# Substitutions in a nanobody designed against a BolA-like protein

The target is a BolA-like protein from Nitrospirota.

Target sequence: MKSSVVQIAFGFPYALFSRKMITAEAVTAFIRQVFPDAAVTVIDKTGTQDHLIVRVTSGGFLGKNLLDRHRMVYQALAAPMKDGRIHALEITAKTPEEVNT

Starting nanobody (VHH) sequence, numbered sequentially: QLQLQESGPGLVKPSETLSLTCTVSGGVSITSDSFWGWIRQPPGKGLEWIGHILNGAVTFYNPSLENRVTISVDTSKNQFSLKLSSVTAADTAVYYCARLGGGGGGDIVDAVGYRGQGTLVTVSS

In silico complex, binder last:
Amino acid sequence: MKSSVVQIAFGFPYALFSRKMITAEAVTAFIRQVFPDAAVTVIDKTGTQDHLIVRVTSGGFLGKNLLDRHRMVYQALAAPMKDGRIHALEITAKTPEEVNT
Amino acid sequence: QLQLQESGPGLVKPSETLSLTCTVSGGVSITSDSFWGWIRQPPGKGLEWIGHILNGAVTFYNPSLENRVTISVDTSKNQFSLKLSSVTAADTAVYYCARLGGGGGGDIVDAVGYRGQGTLVTVSS
């Protein structure tokens, strides 16, 4: 760790650069407000807690086409997307039957 | 008025990464509330959905391809891109970029509203 990095880390742009992030628990909570039965897997793709892979399994997707499912999950996460806590998001939306063989 | 144009190499070696870019023109932003995506048609077969991006930030992938696919955006150029890793001959196809409609009742390829003319990508040694 160089001196310039210490100055950066010490209340600096990199450690304190207004970086916004979100926990897996918070993501799950947003999803479950719309899909109370959801099983949610959250993977931090980059280690920065703002580039996420979110896999949602819910019976609430039954009878919904793929674009409708994608828009429903996006809307459940719209607030943290809009306020910058989530910068990039990959979503999978399946019914329980589609996950279990 | 809306125009989508695919660009990228037409020949890719097995095990390498297929990389394509879609340039969107005609006054519609790829960050609008629309799905922008990739579909393909292998020789003699039907259309297969690859993946799409919503609002320039949220990606969705065909489960059969999801570990090999990356869709990304360059909002300053109004472009979105496809990378498909570890290609084999089975990935030879005509690739189309597309704006997907919201109202498809069944298969996602039926929800294609606008698409490019397509580009053939051949995977060969």

Every structure and effect described here is a computed prediction, not a measurement.

(1) F60L, in the binder's CDR2, is predicted to diminish binding relative to the starting design, which remains the baseline. Phe60 rests against target His70 and Ile91, whereas the leucine variant cannot be placed reliably on the target. Leucine is also hydrophobic, so the size or flat face of the ring probably matters.

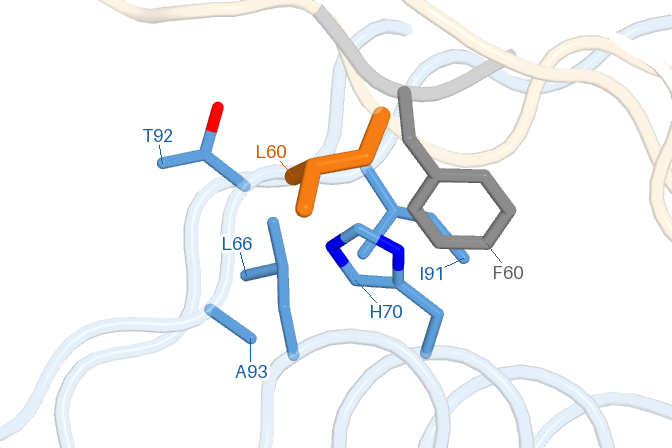
F60L overlaid on the baseline pose near target His70 and Ile91, with the old side chain gray, the new one orange and target residues blue. Only one of the repeated predictions is pictured each time, with dashes for its possible hydrogen bonds; some don't hold up in repeat predictions, and the text doesn't count them.

(2) A111L, in CDR3, is predicted to boost binding and joins the baseline. Ala111 only grazes target Leu67, while the longer leucine packs against it, plausibly burying more hydrophobic surface. The backbone of binder Gly103 also gains a hydrogen bond to target Asn65.

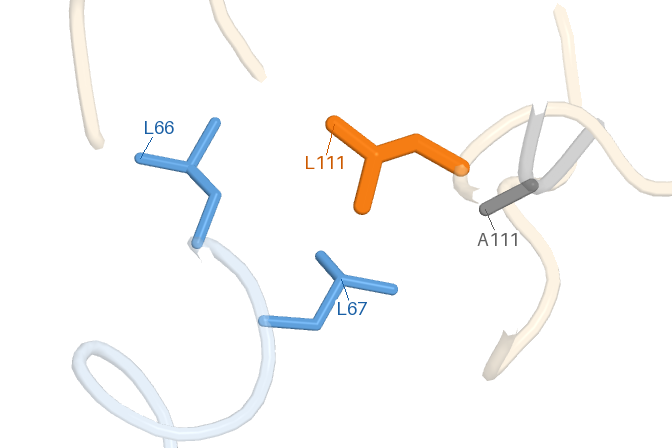
A111L beside target Leu66 and Leu67.

(3) With F35E, in CDR1, predicted binding diminishes sharply. Phe35 lies against target Leu67, His70 and Arg71, and the variant yields no dependable model of the complex. Although Arg71 is positive, a carboxylate seems a poor replacement for a ring at this partly hydrophobic site.

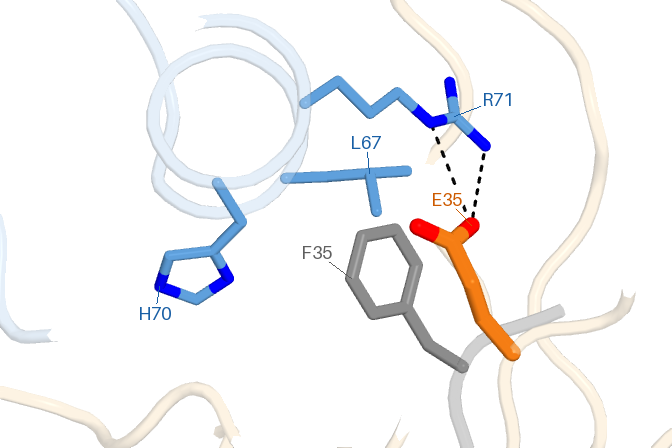
F35E with target Leu67, His70 and Arg71.

(4) The CDR2 substitution Y61W is predicted to diminish binding greatly. Tyr61 sits against target Glu90, and with tryptophan the binder's placement becomes uncertain. Aromatic character alone appears insufficient here.

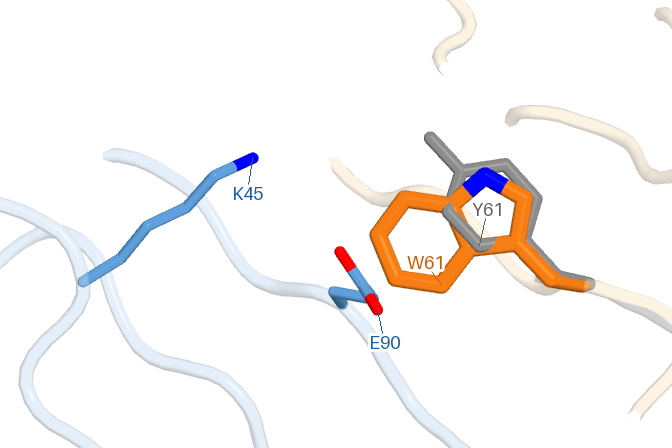
Y61W superimposed on the baseline pose near target Lys45 and Glu90.

(5) Together, L54V and T59S in CDR2 are predicted to diminish binding. Val54 still touches target Tyr74. Ser59 keeps the backbone pairing with target Leu89 and Ile91 and touches Glu90, but lacks threonine's additional hydrogen bond to the Leu89 backbone. Despite some new packing elsewhere, binder Asp33 loses its salt bridge to target Arg71, and the contacts gained in trial 2 disappear. Neither substitution can be singled out.

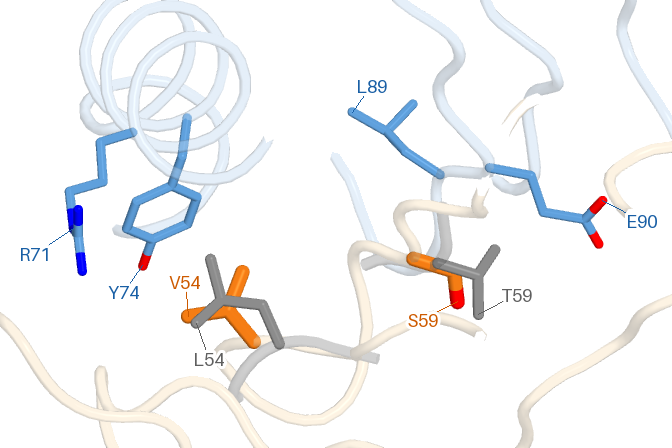
L54V and T59S with target Arg71, Tyr74, Leu89 and Glu90.

(6) Combining Y61H with L111Q diminishes predicted binding. His61 still meets target Glu90 and Gln111 still meets target Leu67, but binder Thr59 loses its additional hydrogen bond to target Leu89. That loss, or a polar amide against a leucine, could be responsible.

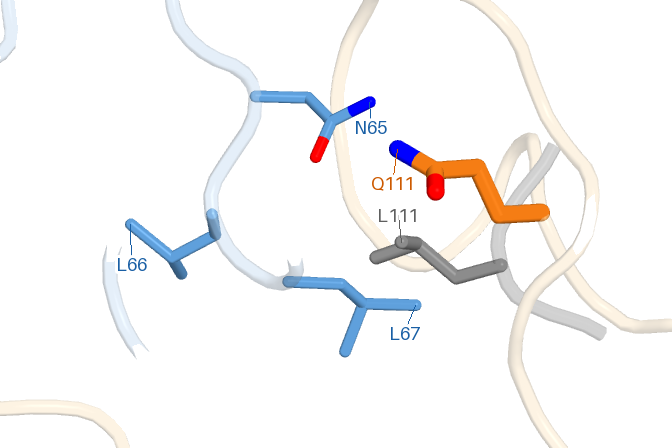
L111Q beside target Asn65, Leu66 and Leu67.

(7) L111W leaves predicted binding about the same, and the baseline keeps Leu111. Tryptophan reaches target Leu66 as well as Leu67, so the site seems to accept a larger hydrophobic group without rewarding it.

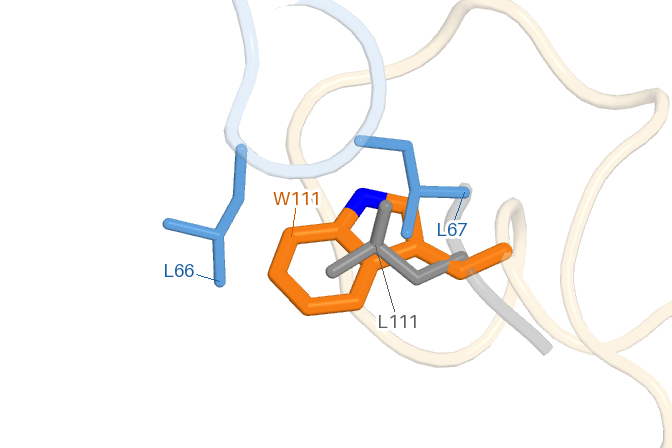
L111W with target Leu66 and Leu67.

(8) G106M, in CDR3, is predicted to boost binding and is carried forward. Gly106 hardly reaches target Asn65, whereas methionine lies along both Lys64 and Asn65. Binder His52 also gains contact with target Leu66. A long, flexible side chain probably covers loop surface that glycine leaves exposed.

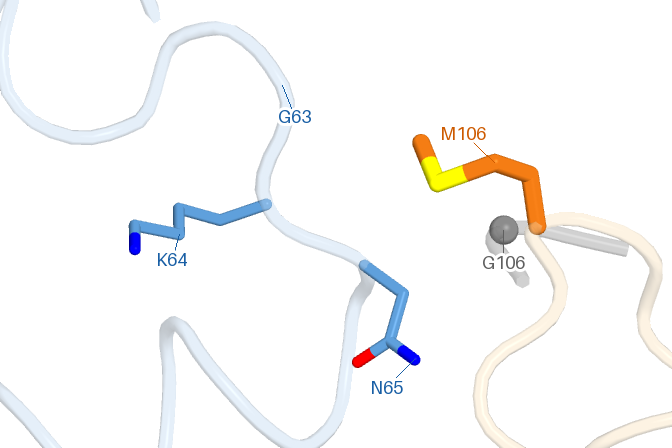
G106M near target Gly63, Lys64 and Asn65.

(9) For A57W, in CDR2, the prediction is diminished binding. Trp57 retains alanine's backbone hydrogen bond with target Leu89 and adds packing against target Met81 and His87. These contacts do not explain the decline, although so much bulk may strain the backbone pairing.

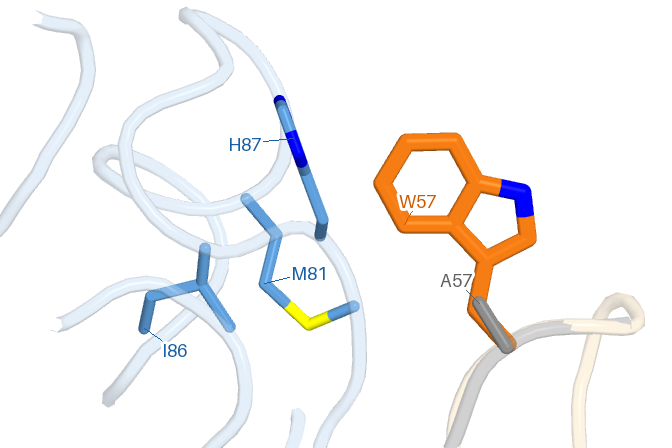
A57W with target Met81, Ile86 and His87.

(10) Y61R is predicted to diminish binding. Arginine keeps the packing against target Glu90 and adds a salt bridge to it, but binder Thr59 loses its additional hydrogen bond to target Leu89, as in trial 6. Tyrosine may support the local geometry in a way that a complementary charge cannot replace.

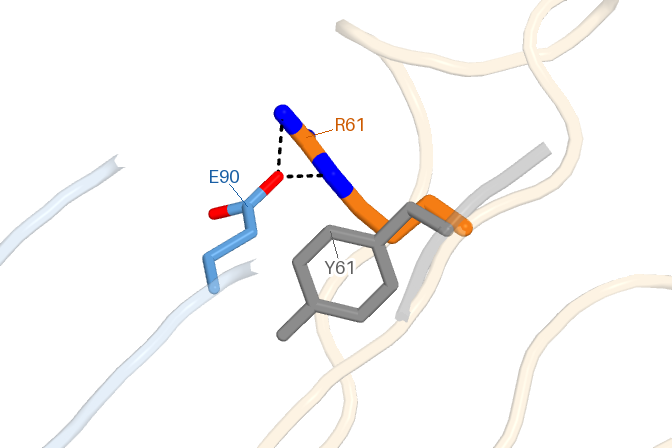
Y61R beside target Glu90.

(11) When A57L is paired with G105Q in CDR3, predicted binding diminishes steeply. Both positions keep their backbone hydrogen bonds, to target Leu89 and Asn65 respectively, and Leu57 adds contact with target Met81. Binder Ile108 gains packing against target Leu66 and Leu67, while binder His52 loses its contact with Leu66. These shifts do not clearly account for so large a drop, and either substitution could contribute.

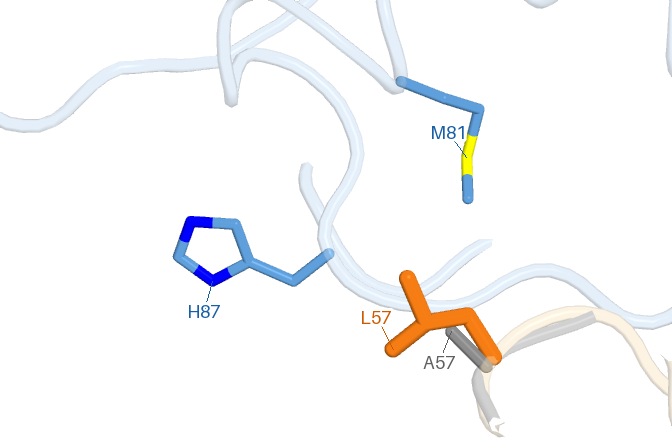
A57L near target Met81 and His87.

(12) L111A, a return to the starting residue, is predicted to diminish binding. In this baseline Leu111 covers target Asn65, Leu66 and Leu67, while alanine only brushes Leu67. Binder Ile108 takes up contact with both leucines, apparently without compensating, and binder His52 loses touch with Leu66. The result agrees with trial 2.

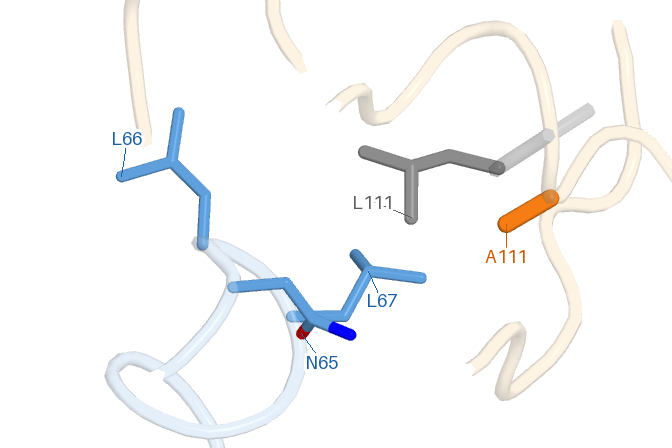
L111A with target Asn65, Leu66 and Leu67.

(13) F35W greatly diminishes predicted binding. The packing of Phe35 against target Leu67, His70 and Arg71 gives way to an uncertain binding mode. Tryptophan is aromatic too, which suggests that the site is sensitive to size and shape.

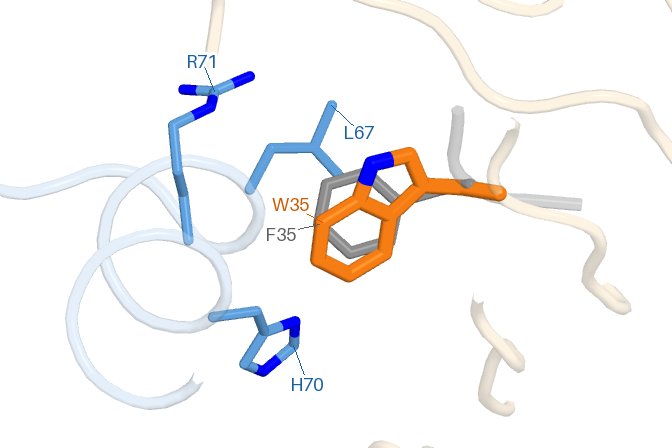
F35W beside target Leu67, His70 and Arg71.

(14) F35M is predicted to diminish binding severely. Methionine is hydrophobic and flexible, yet gives no reliable fit where Phe35 meets target Leu67, His70 and Arg71. Taken with trials 3 and 13, this points to a specific preference for the phenyl ring.

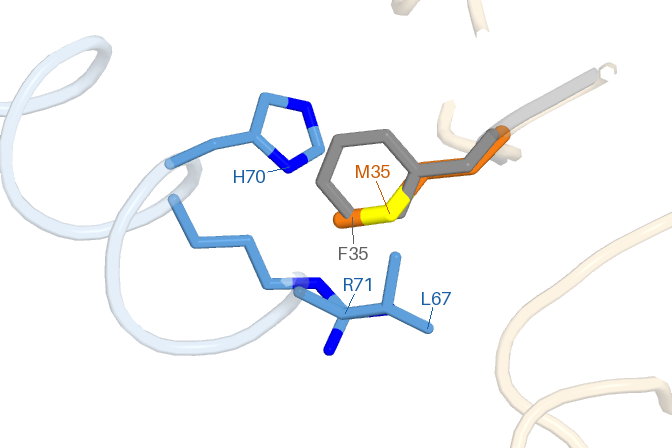
F35M near target Leu67, His70 and Arg71.

(15) With L111G, binding is predicted to diminish sharply. The side chain that covers target Asn65, Leu66 and Leu67 is gone, and the complex is no longer modelled with confidence. Lost packing and a more flexible CDR3 may both contribute.

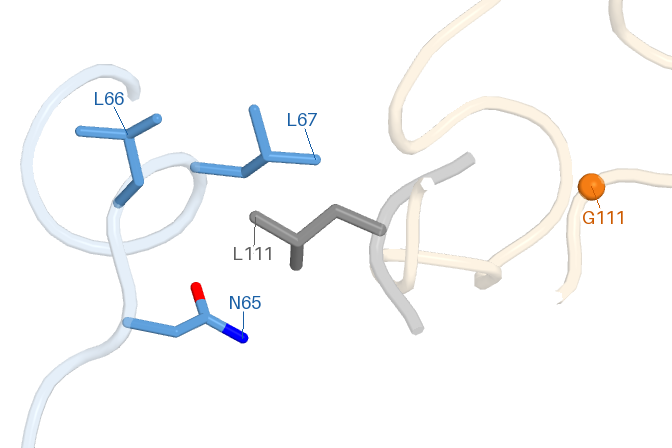
L111G overlaid on the baseline pose with target Asn65, Leu66 and Leu67.

(16) N55K and A57T, both in CDR2, are together predicted to boost binding greatly, and both enter the baseline. Lys55 packs against target Tyr74 where Asn55 makes a hydrogen bond, and Thr57 keeps the backbone bond with target Leu89. Lysine's methylene chain may suit the tyrosine ring, and threonine's preference for extended backbone may steady the strand pairing. The contacts change little, however, and neither substitution is tested alone.

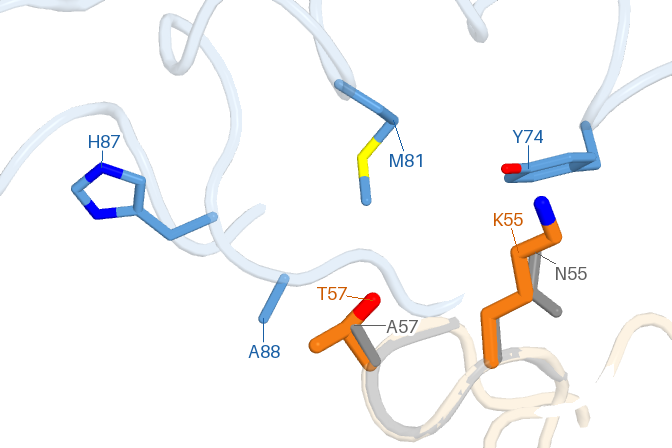
N55K and A57T with target Tyr74, Met81, His87 and Ala88.

(17) F60E is predicted to diminish binding greatly. It removes the ring that meets target His70 and Ile91, leaving no trustworthy placement of the binder. The decline exceeds that of F60L against its own baseline, plausibly because a charge beside Ile91 compounds the loss of the ring.

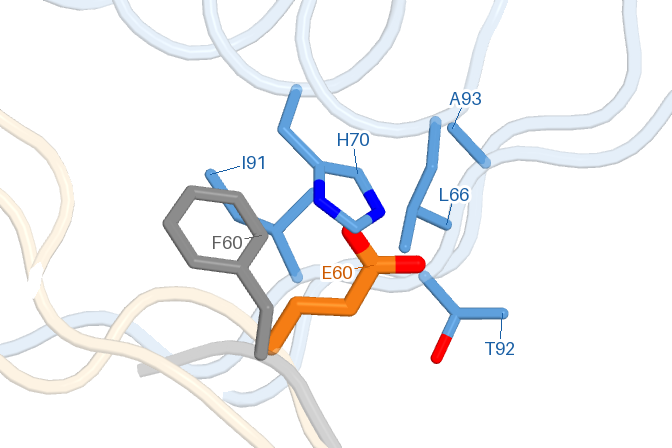
F60E superimposed on the baseline pose near target His70 and Ile91.

The best design is that of trial 16. It carries N55K, A57T, G106M and A111L, has a confidently modelled interface, and is predicted to bind far better than the starting nanobody.

Final sequence: QLQLQESGPGLVKPSETLSLTCTVSGGVSITSDSFWGWIRQPPGKGLEWIGHILKGTVTFYNPSLENRVTISVDTSKNQFSLKLSSVTAADTAVYYCARLGGGGGMDIVDLVGYRGQGTLVTVSS

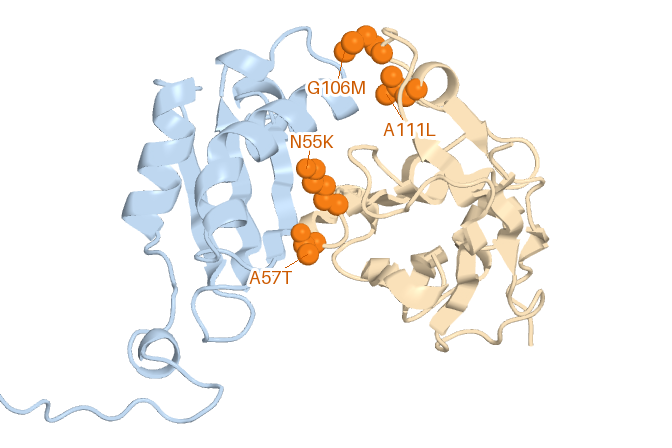
The final complex, with the target pale blue, the binder pale orange and the side chains that differ from the start as orange spheres.

Against this target, the predictions favor a binder that pairs its backbone with the strand at Leu89 and Ile91 and covers the helical surface of Leu66, Leu67, His70, Arg71 and Tyr74. Binder positions 57 and 59 make the pairing. Phe35 and Phe60 supply rings against target His70, supported by Trp49 and His52, whose roles are untested, as is that of the salt bridge from Asp33 to target Arg71. Tyrosine is preferred at 61, against target Glu90. In CDR3, the favored choices are a sizeable hydrophobic residue at 111, either leucine or tryptophan, and methionine at 106 along the target's Lys64–Asn65 loop. Lys55 and Thr57 are favored as a pair.

The predictions disfavor every tested replacement of binder Phe35, Phe60 or Tyr61, along with alanine or glycine at 111, tryptophan and possibly leucine at 57, and shortening 54 and 59 together. Added packing or a new salt bridge does not by itself boost predicted binding.